The target is a helix-hairpin-helix protein from Actinomycetes.

Target sequence: MGTTGLAGPAPSRLTQRTGTDRTELPDRLGKPALRALAQAGISDLDAVAGHSRTELSALHGVGPRAIGILAELLAADGRDFRS

Starting antibody Fv, numbered sequentially along each chain: VH: QVQLQQSGPGLVKPSGTLSLTCAVSGASISSYARYSWVRQSPGRGLEWIGGIYSSGRTNYSPSLKSRVTMSVDQPKNQFSLHLTSVTAADTAVYYCARGEIFFEYWGQGTLVTVSS VL: DIQLTQSPSSLSVSVGDRVTITCRASQAGYNIFAWYQQKPGKAPKLLLYAADNLQSGVPSRFSGSGSGTDFTLTISSLQPEDFATYYCQHIHGRYFFGGGTKVEIK

In silico complex, binder last:
């Protein structure tokens, strides 16, 4: 499980605002994964939690490293992928 | 680089409210980072108090939840801790901390003494 | 609630010694572990994240291992600047710290 808790990431350009409480996804996921997630309508951790690991892994650009980072972000928030 | 600077009084009377603020410099308060408070006392070691996101969403330690409030002031790039009804058991060094998962950035620490 | 049992609580060791510190979680699960180093009068410093990854700037003599409920921090050859207190941390929605291990000169 490879993740980094390194210095705060640069501001993301992938934020979709639909109110004041929107959560973004961190830049350390990498541009291919962020682009693939955005194309699938997944712009924050709440949306990630609405999908299974298998569904997300099937997205072109979302590889094992990106899935590992997402899994850790979910777990740190006390959550998991959709089963 | 990102720095966390704490402020607030170091002496609080029993039954009073402990209030601390953490100013973030070198970066804006991030929507995906957690902004947490951790305390450390001689007898109890490190204890996570709770955390807040820029959205205002909070997660508090169950043992402290009834007495804890946290807030974010995005225009001032600050986040704050309030702990009510304090007793001598709340005497500790209080740290603010930041990270997406792990606490990479820490404030300098504030010794808060609860004393009559 | 997750409890972390860190052992030993203290060590008396010499420069050059191999140091091993263990941390046991009361439950397995989404086990995200970190190790922190703290020197007197200073805030803790992130040392290892996700059990076995070195934080930037941390010397390679530090290593971590483990999964599930049992995690280990190893210092392969202790240096004078490594005398400090070490804390493990478990993360799952909430943050839990071990009781600490004080590594002292002897």
């Amino acid at each position: 499980m490879g993740t980094t808790g390194l210095a705060g990431p640069a501001p993301s350009r992938l934020t979709q605002r639909t109110g004041t409480d929107r959560t973004e996804l961190p830049d350390r996921l990498g541009k291919p994964a962020l682009r693939a997630l955005a194309q699938a309508g997944i712009s924050d951790l709440d949306a990630v939690a609405g999908h299974s690991r298998t569904e997300l892994s099937a997205l072109h650009g979302v590889g094992p490293r990106a899935i590992g980072i997402l899994a850790e972000l979910l777990a740190a928030d006390g959550r998991d992928f959709r089963s | 680089q990102v720095q966390l600077q704490q402020s607030g009084p170091g002496l609080v009377k029993p039954s009073g409210t402990l209030s601390l603020t953490c100013a973030v410099s070198g970066a804006s308060i991030s929507s995906y980072a957690r902004y947490s408070w951790v305390r450390q006392s001689p007898g109890r070691g490190l204890e996570w108090i709770g955390g807040i996101y820029s959205s205002g969403r909070t997660n508090y330690s169950p043992s402290l939840k009834s007495r804890v409030t946290m807030s974010v002031d995005q225009p001032k790039n600050q986040f704050s801790l309030h702990l009510t009804s304090v007793t001598a058991a709340d005497t500790a060094v209080y740290y603010c901390a930041r990270g997406e998962i792990f606490f990479e950035y820490w404030g300098q620490g504030t010794l808060v003494t609860v004393s009559s | 609630d997750i409890q972390l049992t860190q052992s030993p609580s203290s060590l008396s060791v010499s420069v050059g010694d191999r140091v091993t510190i263990t941390c046991r979680a009361s439950q397995a699960g989404y086990n995200i572990f970190a190790w922190y180093q703290q020197k007197p009068g200073k805030a803790p410093k992130l040392l290892l994240y996700a059990a076995d990854n070195l934080q930037s700037g941390v010397p390679s003599r530090f290593s971590g291992s483990g999964s599930g409920t049992d995690f280990t921090l190893t210092i392969s050859s202790l240096q004078p600047e490594d005398f400090a207190t070490y804390y493990c941390q478990h993360i799952h929605g909430r943050y839990f710290f071990g009781g600490g291990t004080k590594v002292e000169i002897k």

All structures and binding outcomes here are computed predictions, not laboratory measurements.

## Heavy-chain 32, light-chain 53 and 93

What do heavy-chain Tyr32→His, light-chain Asn53→Leu and light-chain Gly93→Leu do together? The variant ranks lower than the starting design, which remains the lead.

Originally, Tyr32 in CDR-H1 lies against target Glu24, Leu25 and Pro26 and hydrogen-bonds to the backbone of target Pro9 and Ala10. Gly93 in CDR-L3 bonds backbone to backbone with target Ala75 and Ala76, while Asn53 has no stable contact. The variant cannot be placed reliably, so the cause is unclear.

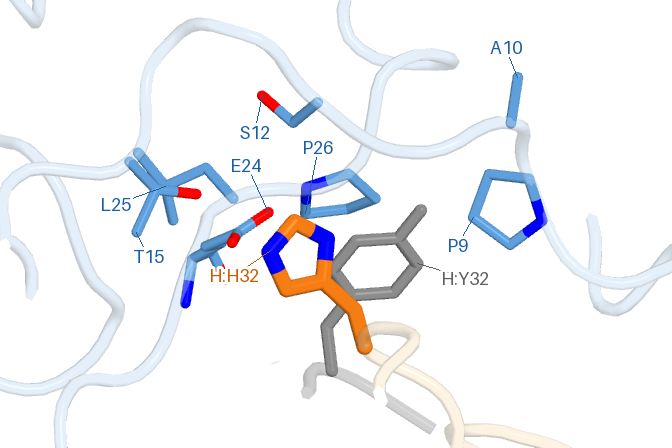
Heavy-chain Tyr32→His overlaid on the earlier pose near target Glu24, Leu25 and Pro26, with the old side chain gray, the new orange and the target blue. Each close-up shows one of several predicted models, with close polar atoms joined by dashes; some don't hold up in repeat predictions, and the text doesn't count them.

## Heavy-chain 59

How does heavy-chain Asn59→Arg fare? It is predicted to boost binding greatly and becomes the current lead.

Asn59 in CDR-H2 had no lasting contact, and the longer arginine just reaches target Asp77. The antibody also repositions, bringing heavy-chain Tyr32 against target Leu73 and letting heavy-chain Arg34 hydrogen-bond to that leucine's backbone. Positive charge suits the aspartate, but the gain may owe more to this new seating.

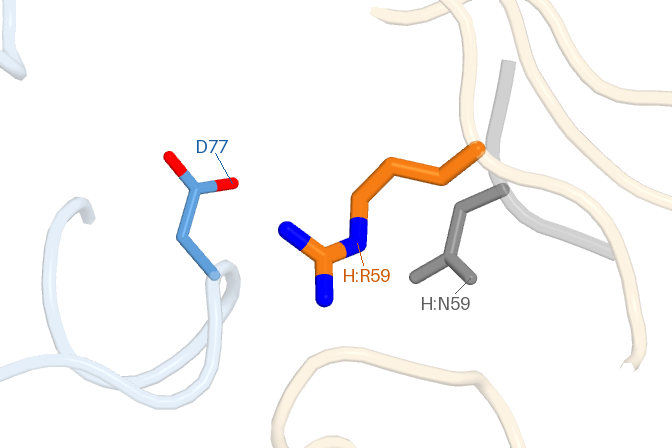
Heavy-chain Asn59→Arg with target Asp77.

## Heavy-chain 34 and 101, light-chain 93

What follows from heavy-chain Arg34→Ala, heavy-chain Ile101→Met and light-chain Gly93→His? This variant scores far below the current lead.

Alanine cannot reproduce Arg34's salt bridge to target Asp77 or its bond to the Leu73 backbone. Ile101 in CDR-H3 had rested on target Glu72, Leu73 and Ala76, and Gly93 had bonded to the Ala76 backbone. No dependable arrangement emerges, and any of the changes could be responsible.

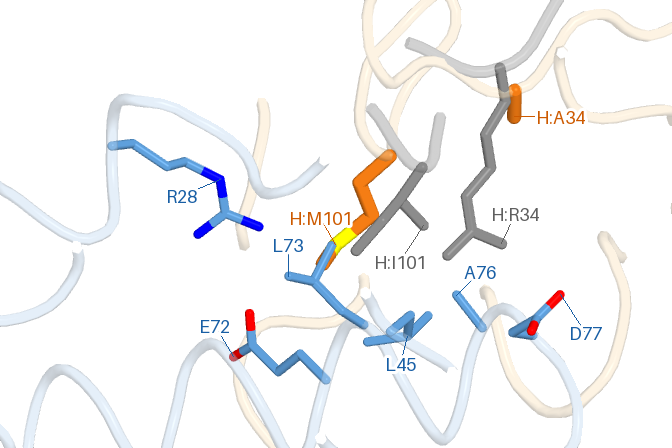
Heavy-chain Ile101→Met and Arg34→Ala near target Glu72, Leu73, Ala76 and Asp77.

## Heavy-chain 53 and 101, light-chain 94

How do heavy-chain Tyr53→Leu, heavy-chain Ile101→Phe and light-chain Arg94→Glu combine? They are expected to hurt badly and are dropped.

Leucine lacks the hydroxyl for Tyr53's hydrogen bond to target Asp77. Phenylalanine may crowd the helix where Ile101 sat, and glutamate reverses the charge of a residue that grazed target Ala76. With the variant's placement uncertain, these remain only possible explanations.

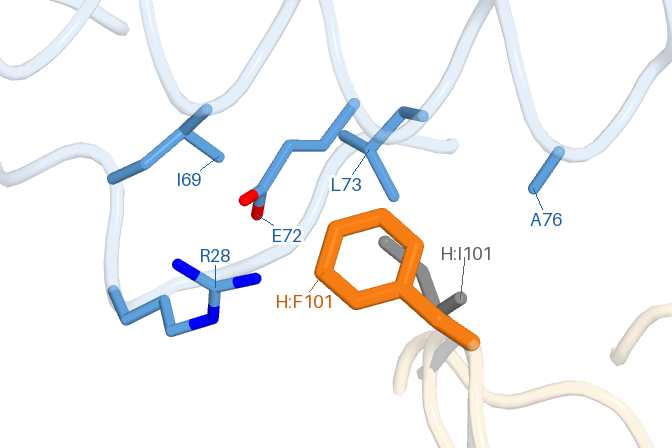
Heavy-chain Ile101→Phe overlaid on the earlier pose near target Glu72, Leu73 and Ala76.

## Light-chain 91

Does light-chain Ile91→Val matter? It ranks about level with the current lead, so isoleucine stays.

Both branched, nonpolar side chains rest against target Ala76 from CDR-L3. Isoleucine's extra carbon appears unnecessary for covering this small residue.

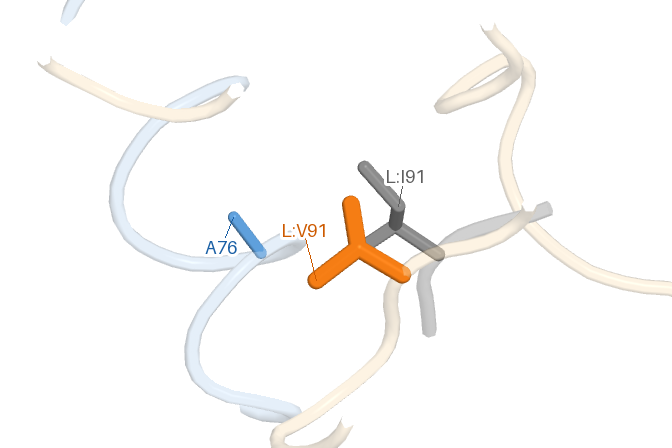
Light-chain Ile91→Val with target Ala76.

## Light-chain 32

What about light-chain Ile32→Leu? The variant scores above the current lead and replaces it.

Isoleucine in CDR-L1 touched target Ala75 and Ala76, and leucine keeps both while also reaching Glu72. The side chains are the same size, but leucine branches farther from the backbone, which probably fits this helix face better.

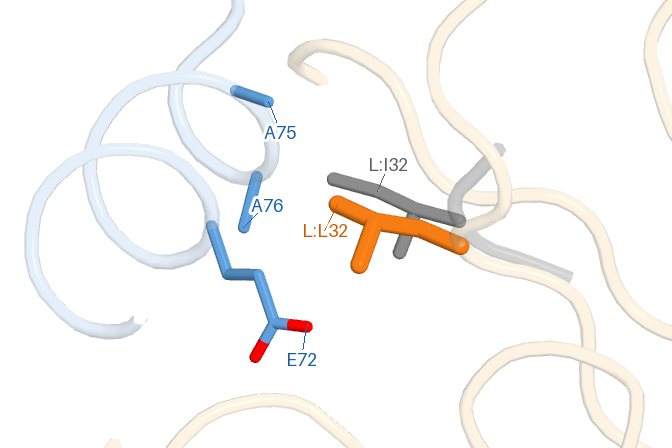
Light-chain Ile32→Leu with target Glu72, Ala75 and Ala76.

## Light-chain 94

What is the effect of light-chain Arg94→Leu? Predicted binding is essentially unchanged, and the change is not kept.

Arginine and leucine alike only skim target Ala76. This CDR-L3 position seems too peripheral for its positive charge to contribute much.

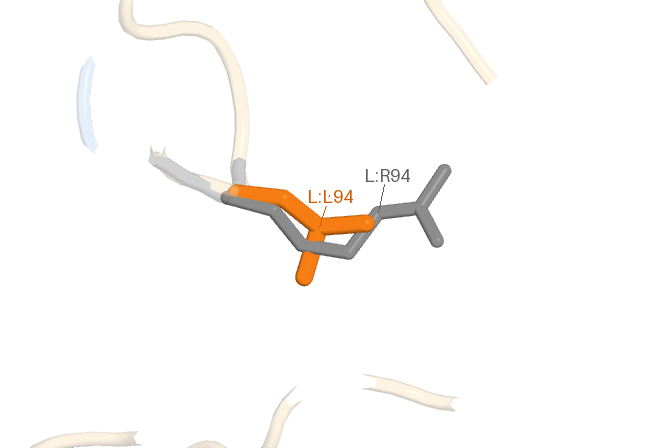
Light-chain Arg94→Leu, with no target residue close enough to draw.

## Heavy-chain 32 and 34, light-chain 93

Where do heavy-chain Tyr32→Asp, heavy-chain Arg34→Lys and light-chain Gly93→Ile lead? Together they are predicted to diminish binding sharply, so the current lead stands.

The antibody docks differently. Asp32 keeps none of the ring's contacts with target Glu24, Leu25, Pro26 and Leu73, and Lys34, though still positive, loses Asp77 and Leu73. Ile93 meets target Asp80 instead of bonding to Ala75 and Ala76. Several anchors vanish together, so blame cannot be apportioned.

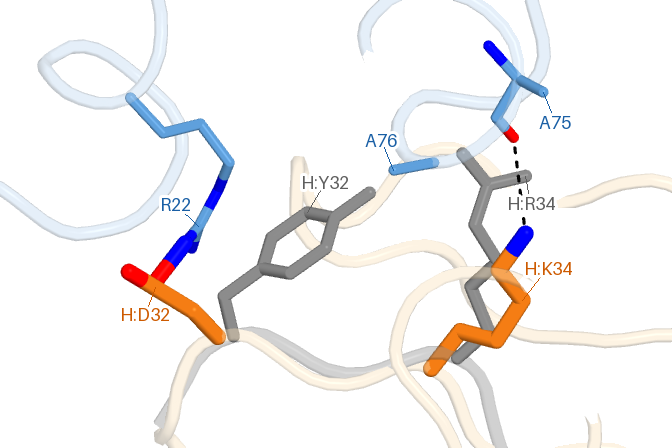
Heavy-chain Tyr32→Asp and Arg34→Lys, with the old binder overlaid on the new pose, near target Arg22, Ala75 and Ala76.

## Heavy-chain 32, 35 and 53

What happens with Tyr32→Phe, Tyr35→Asn and Tyr53→Leu, all heavy-chain changes? The variant ranks higher and becomes the current lead, carrying all three forward.

Phe32 retains tyrosine's contacts and adds target Leu45, plausibly because a ring without a hydroxyl suits this largely nonpolar patch. Leu53 trades the hydrogen bond to target Asp77 for contact with Glu24. Position 35 has no steady contact before or after.

As the antibody resettles, heavy-chain Ser54 hydrogen-bonds to target Glu24 and heavy-chain Arg57 forms a salt bridge with Asp46, although heavy-chain Arg59 nears the like-charged target Arg79. The credit belongs to the combination, but Leu53, also present in an earlier losing variant, can evidently be accommodated.

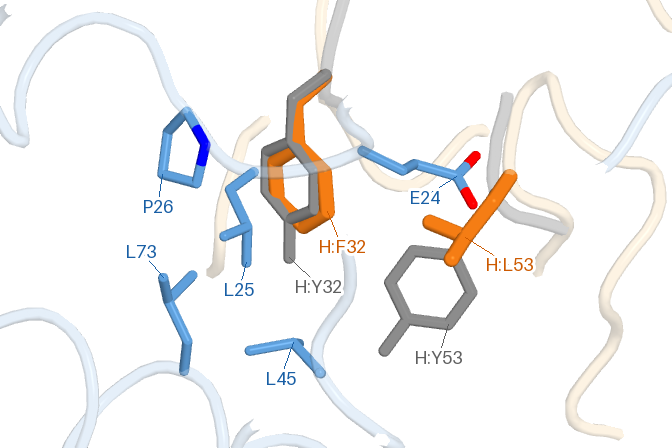
Heavy-chain Tyr32→Phe and Tyr53→Leu, with the old binder overlaid on the new pose, near target Glu24, Pro26, Leu45 and Leu73.

## Heavy-chain 32 and 53, light-chain 93

How does a variant with heavy-chain Phe32→Tyr, heavy-chain Leu53→Trp and light-chain Gly93→Ile compare? It ranks far lower and is set aside.

Tyr32 gains target Thr23 but loses Leu45, and bulky Trp53 leaves Glu24 to brush Asp77. Ile93 touches target Gly78 and keeps the backbone bond to Ala76, but not to Ala75. Heavy-chain Ser54 and Arg34 lose their hydrogen bonds to Glu24 and Leu73, respectively, suggesting that the larger side chains collectively unseat the antibody.

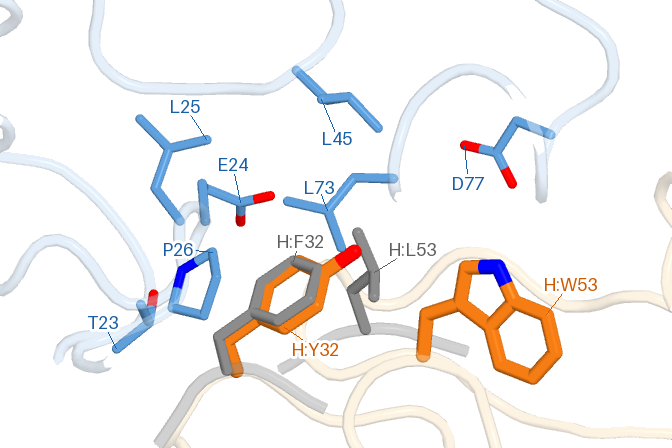
Heavy-chain Phe32→Tyr and Leu53→Trp near target Thr23, Glu24, Leu45, Leu73 and Asp77.

## Heavy-chain 32 and 100, light-chain 32

What comes of heavy-chain Phe32→Glu, heavy-chain Glu100→Trp and light-chain Leu32→Tyr? The set is expected to hurt severely, leaving the current lead in place.

The structure is too uncertain to show new contacts. Chemically, glutamate puts charge where Phe32 met target leucines and proline, tryptophan cannot replace Glu100's salt bridge to target Arg28, and tyrosine adds bulk where Leu32 fitted the helix. Each could contribute.

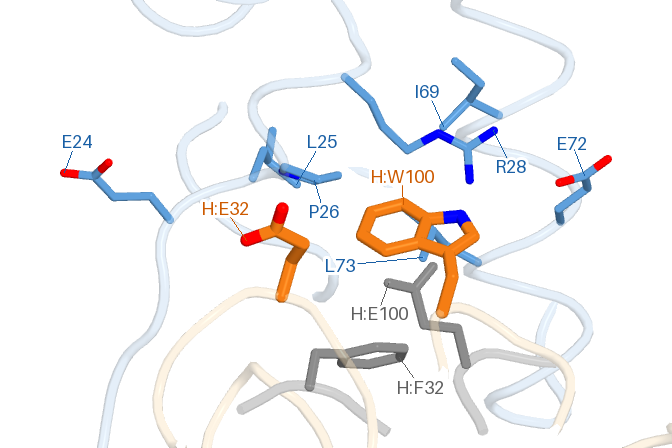
Heavy-chain Glu100→Trp and Phe32→Glu near target Glu24, Pro26, Arg28 and Leu73.

## Heavy-chain 34

And heavy-chain Arg34→Met alone? It scores far below the current lead and is discarded.

Methionine is long but uncharged, and loses both the salt bridge to target Asp77 and the hydrogen bond to the Leu73 backbone. The antibody moves, and heavy-chain Leu53 and Ser54 part from target Glu24. Arginine's charged, hydrogen-donating tip therefore seems to anchor the wider interface, consistent with the losing variants containing alanine or lysine here.

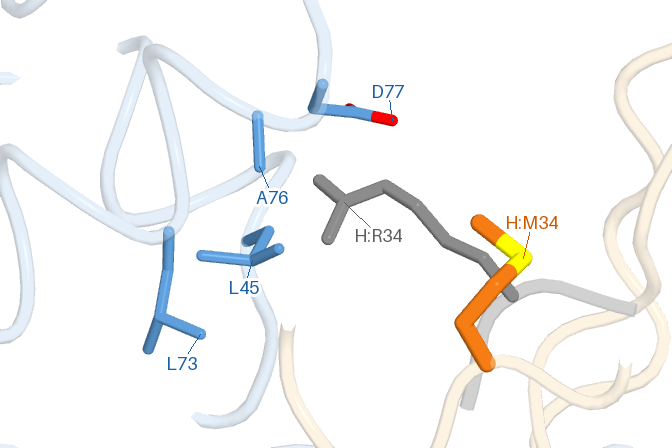
Heavy-chain Arg34→Met near target Leu45, Leu73, Ala76 and Asp77.

## Light-chain 30: arginine

How does light-chain Tyr30→Arg perform? It scores about the same as the current lead and is not adopted.

Arginine leans on target Ala75 from CDR-L1, as tyrosine did. Elsewhere, light-chain Gly93 loses its bond to Ala75, while heavy-chain Arg59 is no longer close to target Arg79. These effects may be small or may cancel.

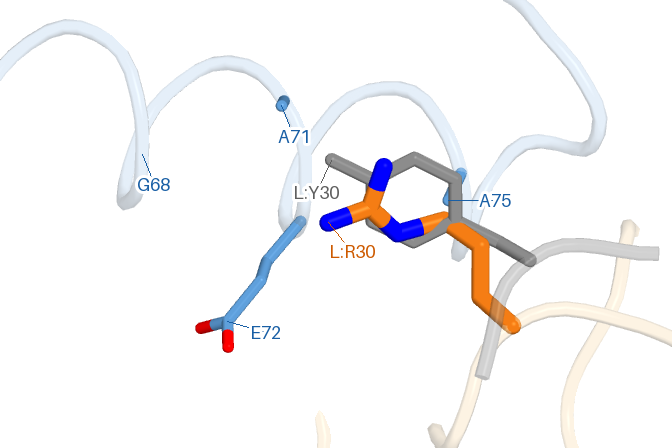
Light-chain Tyr30→Arg near target Ala71, Glu72 and Ala75.

## Light-chain 30: serine

What does light-chain Tyr30→Ser do? It is expected to make little difference, and tyrosine stays.

Small serine makes only glancing contact with target Ala75. Since aromatic, charged and small polar residues fare alike, this position probably contributes little.

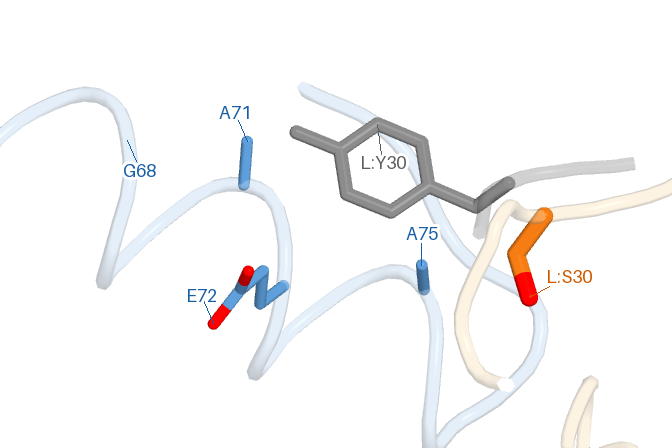
Light-chain Tyr30→Ser near target Ala71, Glu72 and Ala75.

## Heavy-chain 30 and 101, light-chain 32

What results from heavy-chain Ser30→Asp, heavy-chain Ile101→Tyr and light-chain Leu32→Gln? A large drop in binding is predicted, so none is kept.

Asp30 forms a salt bridge with target Arg17, where serine had no stable partner. Tyr101 hydrogen-bonds to target Glu72 but loses Leu73, and Gln32 bonds to the Glu72 backbone but gives up Ala75 and Ala76. The antibody moves, and light-chain Gly93 loses its Ala75 bond. The new polar contacts apparently cannot make up for the lost nonpolar fit.

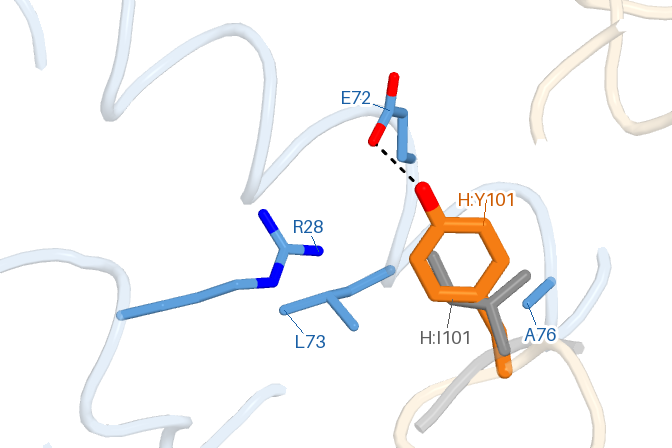
Heavy-chain Ile101→Tyr near target Arg28, Glu72, Leu73 and Ala76.

## Heavy-chain 100

What is the effect of heavy-chain Glu100→Gln? It is predicted to diminish binding, so glutamate remains.

Glutamine still lies against target Pro26 and Arg28 from CDR-H3, but the salt bridge to Arg28 becomes a neutral hydrogen bond. With shape nearly unchanged, the lost charge is the likely cause.

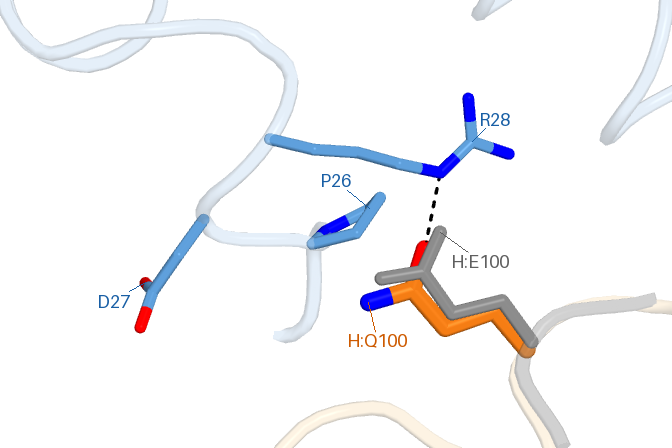
Heavy-chain Glu100→Gln with target Pro26, Asp27 and Arg28.

## What the predictions favor

The best design carries heavy-chain Tyr32→Phe, Tyr35→Asn, Tyr53→Leu and Asn59→Arg, plus light-chain Ile32→Leu. It ranks far higher than the start, with a confidently modelled interface.

Its sequence is: VH: QVQLQQSGPGLVKPSGTLSLTCAVSGASISSFARNSWVRQSPGRGLEWIGGILSSGRTRYSPSLKSRVTMSVDQPKNQFSLHLTSVTAADTAVYYCARGEIFFEYWGQGTLVTVSS VL: DIQLTQSPSSLSVSVGDRVTITCRASQAGYNLFAWYQQKPGKAPKLLLYAADNLQSGVPSRFSGSGSGTDFTLTISSLQPEDFATYYCQHIHGRYFFGGGTKVEIK

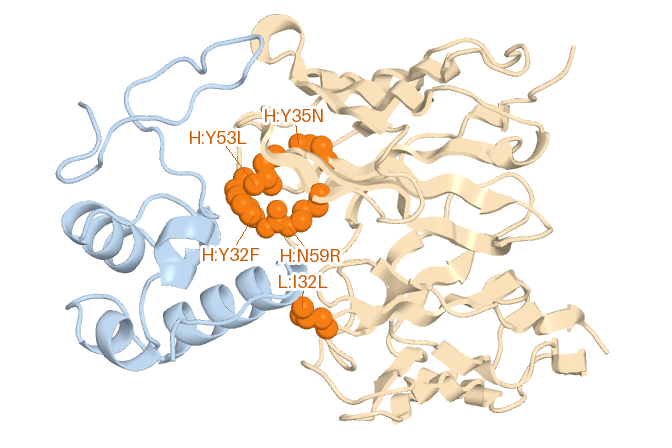
The whole final complex, with the target pale blue, the binder pale orange and side chains that differ from the start as orange spheres.

The predictions favor matched charges: heavy-chain Arg34 and Arg59 at target Asp77, and heavy-chain Glu100 at target Arg28, each supported by a single-change variant. In the final model, heavy-chain Arg57 also pairs with target Asp46, and heavy-chain Ser54 and Ser55 hydrogen-bond to target Glu24, beside heavy-chain Leu53.

They also favor nonpolar fit. Heavy-chain Phe32 covers target Leu25, Pro26, Leu45 and Leu73, while heavy-chain Ile101 and light-chain Leu32 meet the helix around target Glu72, Ala75 and Ala76. Light-chain Gly93 bonds to that helix's backbone. Light-chain 30, 91 and 94 allow some latitude.

Avoid neutralizing heavy-chain 34 or 100. Be wary of acids at heavy-chain 32, bulkier or polar residues at heavy-chain 101 and light-chain 32, and large side chains at light-chain 93, though these were tested only in combinations.